The target is a Corynebacterium 5-formyltetrahydrofolate cyclo-ligase, and the binder is a 113-residue nanobody.

Target sequence: MVMQPDSANPAAQKSQQRADFSARRKAMSPADRDTANRAILAYVEQLLHSTQAQRVAAYVPGALEPGGPELVEFLHQRCAELWLPCCLPKGVLQWGQYASPATLRPGRYNIPEPPAPYYPSSILEELDLIFVPALAASAKGIRLGKGAGFYDRALEGITTATALLLFQHEYPQDIATEAHDAGCDWTITPDKLWPNECRIFLP

Starting nanobody: QVQLVESGGGLVQPGRSLRLSCAASGYTVSFLRNAWYRQAPGKQRELVASIGPAGTTEYADSVKGRFTISRDNGKNTVYLQMNSLKPEDTAVYYCNVRGKGYWGQGTQVTVSS

Predicted structure:
């Protein structure tokens, strides 16, 4: 039996999915989260090696986010350049290079941010790989974000390869999608590095 | 670091076939999206075909059913099989890796009687 009366309201579906996945992340034990994050980082290393990525963008994981507290230093030690986001009003991201933990500053949304100088998201086109935050994703790499639209705006027109980091239960999922949605290229879960079925010819 | 070297172009008669090769180095072809573009004289470069890490392929409408993109992971090479060639397929063909933004030097394909 398929209940479809509210399926025509994608915003409400996304809001409920965000709440559900956020709650499951809060319910994970610290030990399970640590184990999952170690497995995720092993696949991050495999992806860096196979793409020969040297100039990388990523996010700074919150306490409950996949990738964990070691992600930024893990990437920094393995890449020539690491770029991290800075949040501006109206869902706009800028980017600065990461140098060390001591140079991170509190950001607009209590996310540590890199020091100046900052560059617009067009800098992402010059990079090798972008790690993108999400709460869940479909097999086509269409992600469920936190709803503010930061990465939707930042990735517009960007062709650089993208990878999602997710916990096991967050992929693959049915995500409400728009006809023009483009997916990320890769999803990493604790048990696999998944190539997504994404497209580049948009309707 | 990343290098893409196209080969296999040439002069052929309408209705014939050619197979283009793109030898890649500096990455593993199955880990990034690879594409073929073409540019005819006086025109903008257009996407012809692409193949992603999952093996998903896409084609421009003008070449569907005639062209096939593929890859050989052992040789780290991407191919474009071009069948039933028409004069309007005449162009320089470029290999591209979208995740890195790199382009090959191009190989000329000329279809004429």
């Amino acid at each position: 039996m398929v209940m479809q009366p509210d399926s025509a309201n994608p915003a409400a579906q996304k809001s409920q999915q965000r709440a559900d996945f956020s709650a499951r992340r809060k319910a994970m034990s610290p030990a399970d989260r640590d184990t999952a994050n170690r497995a995720i980082l092993a696949y991050v290393e495999q992806l860096l090696h196979s793409t020969q990525a040297q100039r990388v963008a990523a996010y700074v994981p919150g306490a409950l986010e996949p990738g964990g507290p070691e992600l930024v230093e893990f990437l920094h030690q393995r890449c020539a350049e690491l770029w991290l986001p800075c949040c501006l009003p109206k869902g706009v991201l800028q980017w600065g290079q990461y140098a060390s933990p001591a140079t991170l500053r509190p950001g607009r949304y209590n996310i540590p941010e890199p020091p100046a100088p900052y560059y617009p998201s067009s800098i992402l086109e010059e990079l090798d790989l972008i790690f993108v935050p999400a709460l869940a994703a479909s097999a086509k790499g269409i992600r469920l974000g936190k709803g503010a639209g930061f990465y939707d705006r930042a990735l517009e027109g960007i062709t650089t390869a993208t990878a999602l980091l997710l916990f096991q239960h967050e992929y693959p999922q049915d995500i409400a999608t728009e006809a023009h949605d483009a997916g990320c290229d890769w999803t990493i879960t604790p048990d696999k590095l998944w190539p997504n079925e994404c497209r580049i010819f948009l309707p | 670091q990343v290098q893409l070297v196209e080969s296999g172009g040439g002069l052929v008669q309408p209705g014939r076939s050619l197979r283009l090769s793109c030898a890649a180095s500096g990455y593993t072809v199955s880990f990034l999206r690879n594409a073929w573009y073409r540019q005819a004289p006086g025109k903008q470069r257009e996407l012809v075909a692409s193949i992603g890490p999952a093996g998903t392929t896409e084609y421009a409408d003008s070449v569907k059913g005639r062209f096939t993109i593929s890859r050989d992971n052992g040789k780290n090479t991407v191919y474009l099989q071009m069948n039933s060639l028409k004069p309007e397929d005449t162009a320089v063909y470029y290999c591209n890796v979208r995740g890195k933004g790199y382009w090959g030097q191009g190989t000329q394909v000329t279809v004429s009687s």

All structures and outcomes here are computed, not measured. Residues are numbered sequentially along each chain, without an antibody numbering scheme.

The starting design uses all three binding loops. In CDR1, Phe31 lies against target Leu47, Ser50 and Trp186, while Thr28 and Arg33 hydrogen-bond to the target backbone. In CDR2, Pro53 meets target Trp186, Ala54 meets Pro195 and Glu197, and Glu58 reaches the C-terminal tail. In CDR3, Arg98 touches target Thr159 and Ile200, and Lys100 forms a salt bridge with Asp128.

The first variant, K100R in CDR3, is favored by the calculation and becomes the current lead. Arginine keeps the salt bridge to target Asp128 and the hydrogen bond to the Thr51 backbone, while trading a bond to the Gln52 backbone for one to that of Asp128. Binder Gly99 also gains a hydrogen bond to target Thr159. The broad guanidinium group probably spans these acceptors better than lysine's amine.

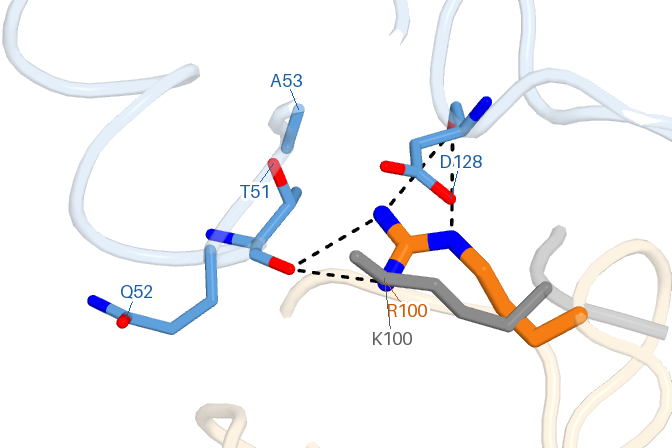
K100R beside target Thr51, Gln52 and Asp128, with the old side chain gray, the new one orange and target residues blue. Throughout, dashed lines are the polar contacts of just the one model drawn; the description keeps to bonds found in a majority of the models.

Y27F/F31V/P53T is strongly disfavored by the calculation. In CDR1, position 27 loses its contact with target Thr51, and valine at 31 no longer packs against Leu47 or Trp186. Binder Thr53 adds a hydrogen bond to the target Asp185 backbone, but Thr28, Arg33 and Glu58 lose theirs to the backbone elsewhere. Reduced hydrophobic burial is a plausible cause, though the mutations cannot be separated.

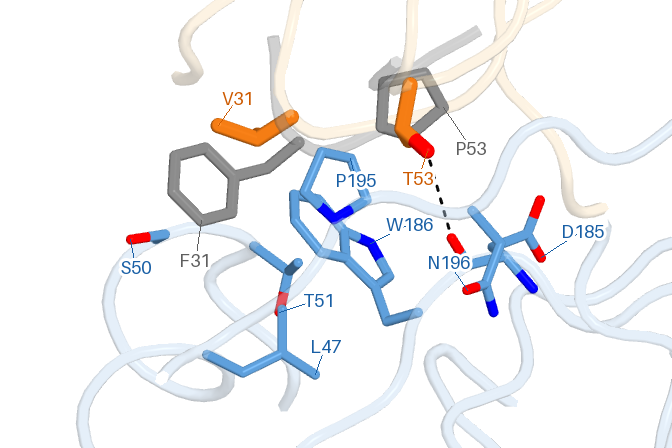
F31V and P53T near target Leu47, Ser50, Asp185 and Trp186.

The calculation also strongly disfavors F31R. The nanobody adopts a different pose, with Arg31 against target Phe201 instead of Leu47, Ser50 and Trp186. The largely nonpolar patch that held the ring seems a poor home for a charge.

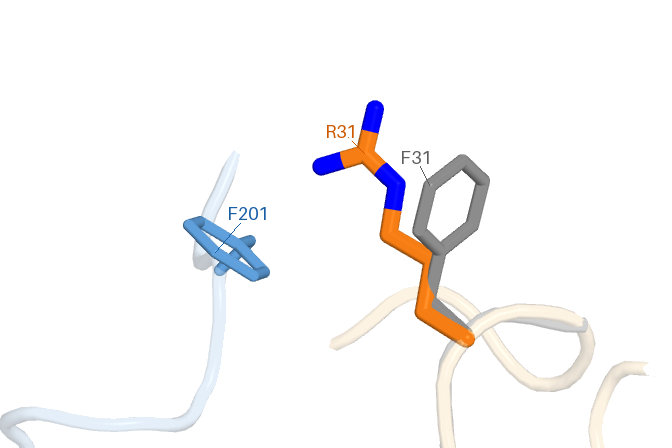
F31R near target Phe201, with the old binder laid onto the new pose.

R33Y/E58L/Y59H is heavily disfavored. In CDR1, Tyr33 bonds to target Asp185 in place of arginine's bond to the Cys198 backbone. In CDR2, Leu58 touches target Phe201 but gives up glutamate's salt bridge to Arg199 and hydrogen bond to Ile200. Position 59 makes no lasting contact either way. Binder Arg98 also leaves target Thr159 and Ile200, so the cost may be spread widely.

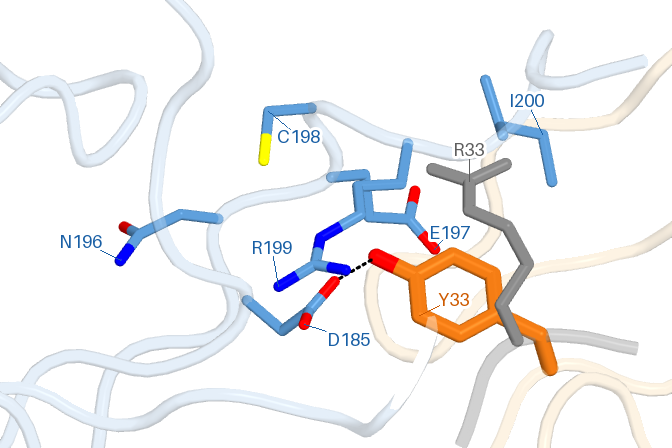
R33Y among target Asp185, Cys198, Arg199 and Ile200.

With P53L/E58W/R98W, the calculation again goes strongly against the variant. Leu53 adds contact with target Asp185, and both tryptophans settle against Phe201, abandoning the old partners of Glu58 and Arg98. Binder Arg33 gains a salt bridge to target Asp185 but sits near the like charge of Arg199. Extra bulk appears to rearrange this interface without improving it.

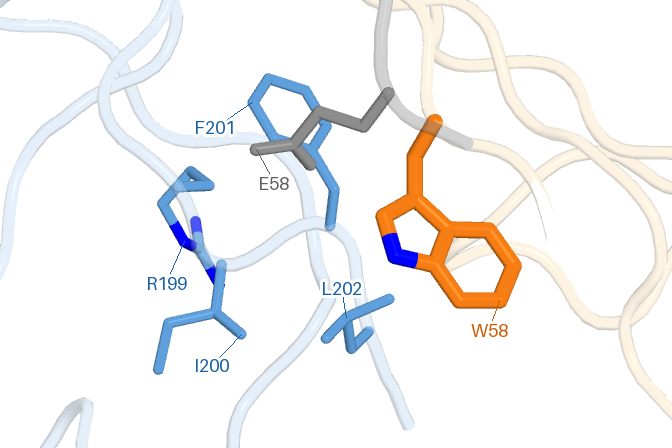
E58W beside target Arg199, Ile200, Phe201 and Leu202.

S50Y, in CDR2, is disfavored. The binder's serine only grazes target Ile200, whereas tyrosine rests against it. Binder Phe31 and Arg33 gain contacts, but the hydrogen bonds from Arg33 to target Cys198 and from Gly99 to Thr159 disappear. The rigid ring may fit only by shifting its neighbors.

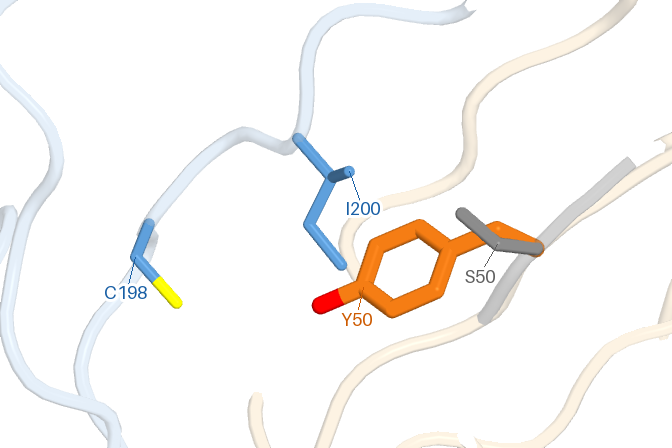
S50Y next to target Cys198 and Ile200.

G52N/A54D/G99R is strongly disfavored, and no reliable pose emerges. In the current lead, Gly52 has no stable contact, Ala54 lies against target Pro195 and Glu197, and Gly99 bonds to Thr159. Aspartate could repel Glu197, and replacing either glycine could strain a loop, but both ideas are conjecture.

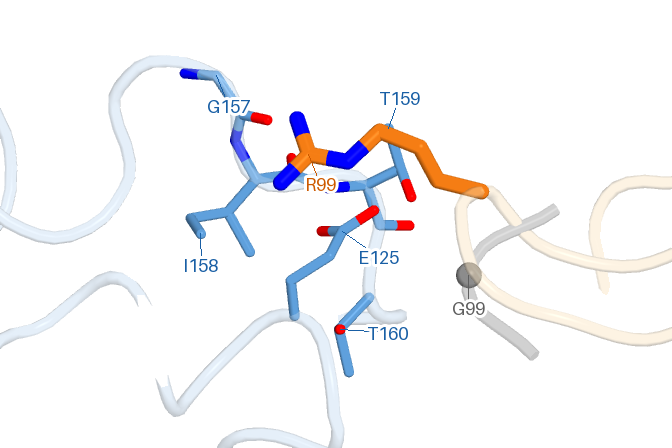
G99R near target Thr159 and Thr160, with the variant laid onto the earlier design's pose.

R100Q is disfavored by a wide margin. Glutamine keeps none of arginine's steady contacts with target Thr51 and Asp128. It can donate hydrogen bonds, but apparently lacks the charge and reach that this site needs.

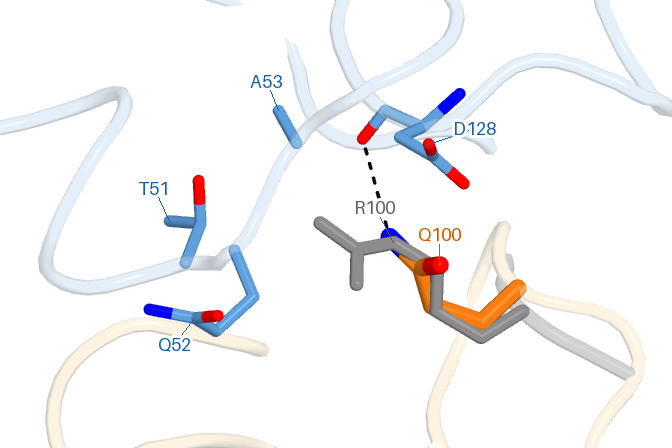
R100Q with target Thr51, Gln52 and Asp128.

The calculation strongly disfavors G26N, at the start of CDR1, and cannot place the variant with confidence. Gly26 only brushes target Thr51 and Gln52, so lost contacts explain little. The loop may depend on a backbone conformation that glycine adopts most easily.

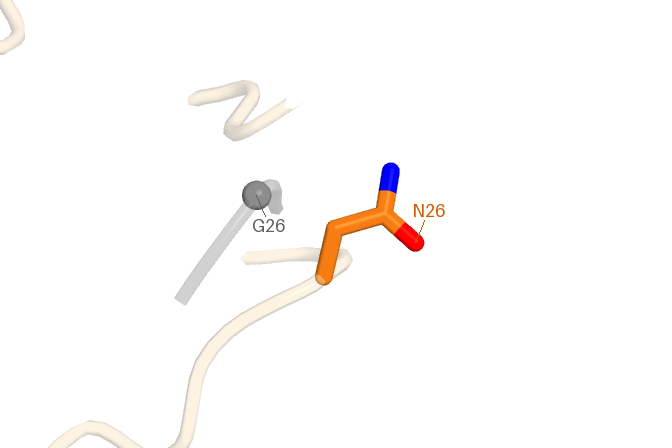
G26N, with no target residue close enough to be drawn.

T28V/S50M/P53V is favored and becomes the current lead. Val28 preserves threonine's backbone hydrogen bond and packing with target Ser50. Met50 reaches target Ile200 and Leu202, and Val53 extends proline's contact with Trp186 to Asp185 and Pro195. Flexible methionine may suit the nonpolar tail better than tyrosine does, though no mutation earns the credit alone.

Binder Phe31 now also touches target Thr51 and Leu193, and Arg33 exchanges Cys198 and Ile200 for a salt bridge to Asp185. The same gains accompany the disfavored S50Y, so they do not suffice by themselves.

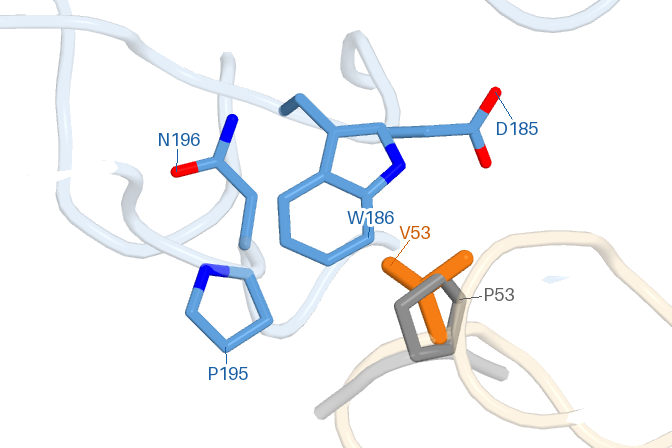
P53V among target Asp185, Trp186 and Pro195.

V28N/G99L/R100L is sharply disfavored, leaving no dependable pose. It alters the binder residues that hydrogen-bond to target Ser50, Thr159 and Asp128. Leucine cannot form arginine's salt bridge, which could account for much of the result, given R100Q.

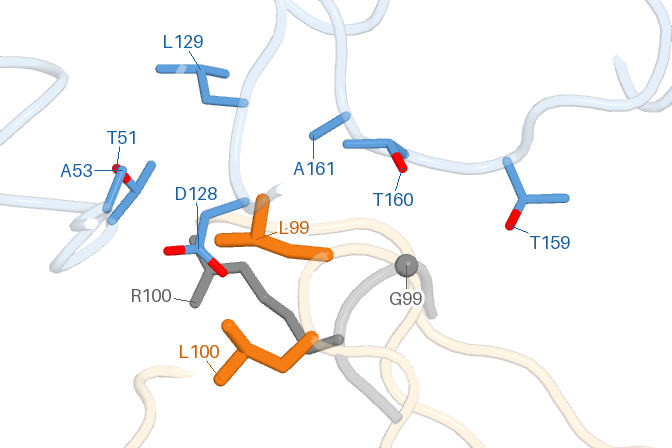
G99L and R100L near target Thr51, Asp128 and Thr159.

The calculation disfavors F31W/L32F/A54G. Trp31 covers the same target patch as phenylalanine and adds Gln46, but loses the backbone hydrogen bond to Trp186. Phe32 keeps leucine's contact with target Thr51, while Gly54 swaps packing against Pro195 and Glu197 for a backbone bond to Asn196. Binder Val28 lets go of target Ser50, suggesting that the larger rings displace CDR1.

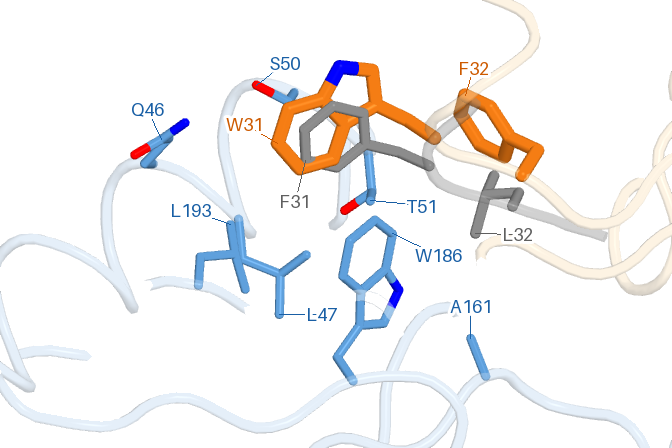
F31W and L32F against target Gln46, Leu47, Thr51, Trp186 and Leu193.

F31L is strongly disfavored, with no trustworthy pose. Phenylalanine spans the target from Leu47, Ser50 and Thr51 in a helix to Trp186 and Leu193 in strands. Since leucine is also hydrophobic, the ring's size and flat shape probably matter.

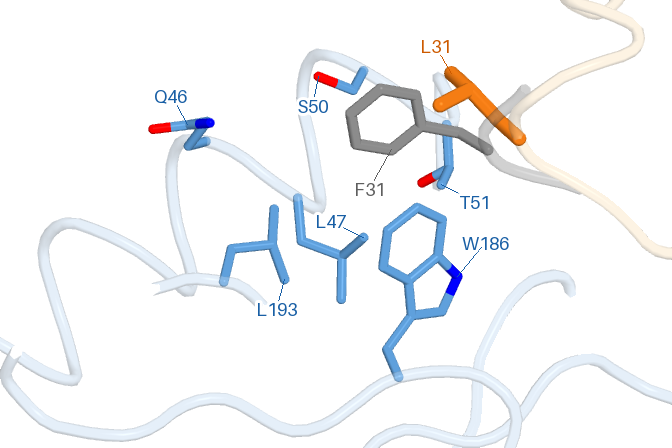
F31L amid target Leu47, Ser50, Thr51, Trp186 and Leu193.

Y27S, too, is heavily disfavored and yields no convincing pose. Tyr27 only skims target Ser50, Thr51 and Gln52 in the current lead, so its contacts hardly explain this. It may instead support the shape of CDR1.

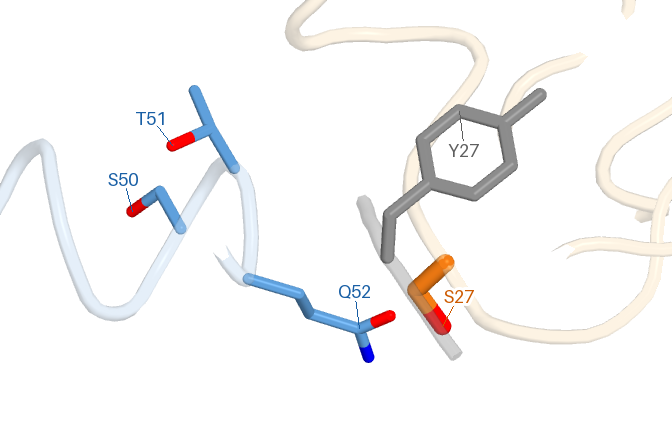
Y27S alongside target Ser50, Thr51 and Gln52.

V28A/G52E/E58L is disfavored by the calculation. Ala28 retains the backbone bond to target Ser50 but loses valine's packing there. Glu52 fills space beside target Cys198 and Ile200, and Leu58 keeps Ile200 while losing Leu202. Placing a carboxylate against nonpolar residues may cost more than the new contact returns.

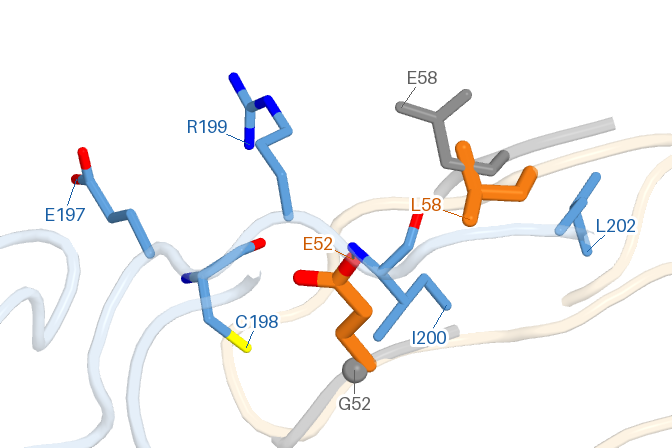
E58L and G52E near target Cys198, Ile200 and Leu202.

R100S is disfavored as well. Like glutamine, serine holds neither target Thr51 nor Asp128, which reinforces the case for a long, positively charged side chain here.

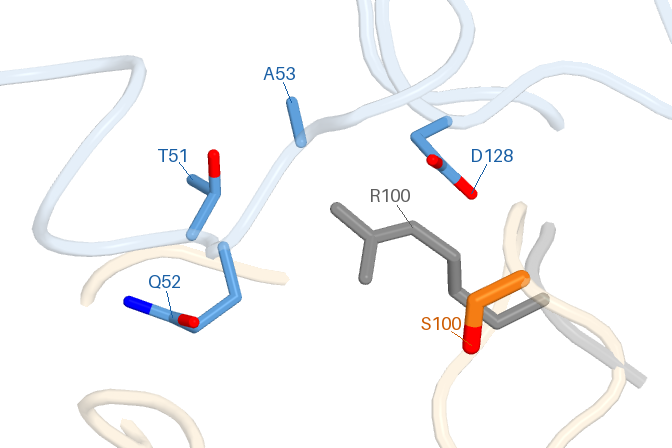
R100S with target Thr51, Gln52 and Asp128.

The calculation favors S30T/E58G/R98Y, making it the current lead. In CDR1, Thr30 grazes target Trp186 just as serine does. Gly58 gives up most of glutamate's contact with target Ile200 and Leu202, and Tyr98 takes over arginine's place against Thr159. Binder Arg33 packs closer to target Asp185. These modest shifts do not clearly explain the gain, although removing two charged side chains may reduce the cost of shedding water.

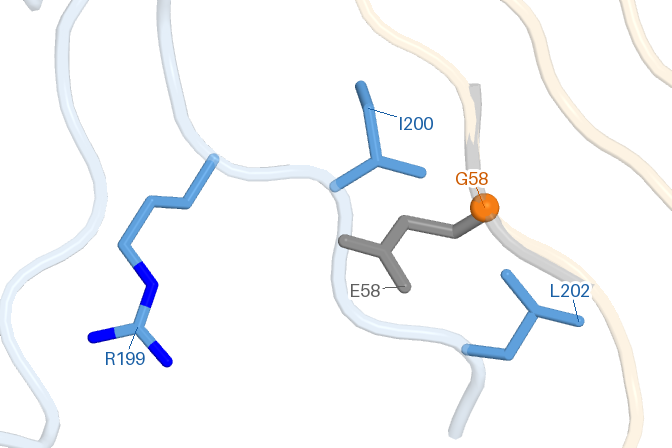
E58G beside target Arg199, Ile200 and Leu202.

A54P, in CDR2, is disfavored. Proline keeps alanine's contact with target Glu197 but moves from Pro195 to Asn196, and binder Arg33 loses its packing against target Asp185. The constrained ring may bend the loop away from its earlier fit.

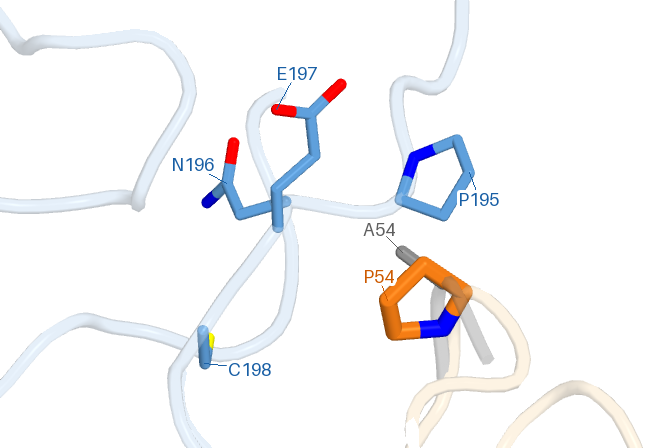
A54P near target Pro195, Asn196 and Glu197.

The best design overall is therefore the S30T/E58G/R98Y variant, which carries T28V/S30T/S50M/P53V/E58G/R98Y/K100R relative to the start. The calculation favors it strongly over the starting design and models its interface with confidence.

Final nanobody: QVQLVESGGGLVQPGRSLRLSCAASGYVVTFLRNAWYRQAPGKQRELVAMIGVAGTTGYADSVKGRFTISRDNGKNTVYLQMNSLKPEDTAVYYCNVYGRGYWGQGTQVTVSS

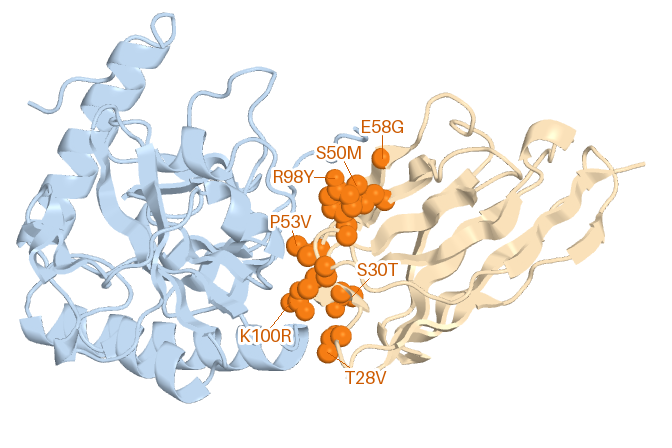
The whole final complex, with the target pale blue, the binder pale orange and side chains that differ from the start as orange spheres.

For this target, the predictions favor two anchors above all. One is phenylalanine at binder position 31, lying across target Leu47, Ser50, Thr51, Trp186 and Leu193. The other is arginine at 100, pairing with target Asp128 and bonding to the nearby backbone.

Around these, the favored design has Val28 against target Ser50, Arg33 paired with Asp185, Met50 against Ile200 and Leu202, and compact Val53 and Ala54 by Trp186 and Pro195. It also has Tyr98 against target Thr159 and no side chain at 58. The changes among these arrive in groups, so their individual worth is uncertain.

The predictions argue against a smaller or charged residue at binder position 31, a neutral one at 100, tyrosine at 50 and proline at 54. Gly26 and Tyr27 are best kept despite their light contacts. Replacements for Gly52 and Gly99, and bulky hydrophobic residues at 58, appear only in disfavored combinations and call for caution.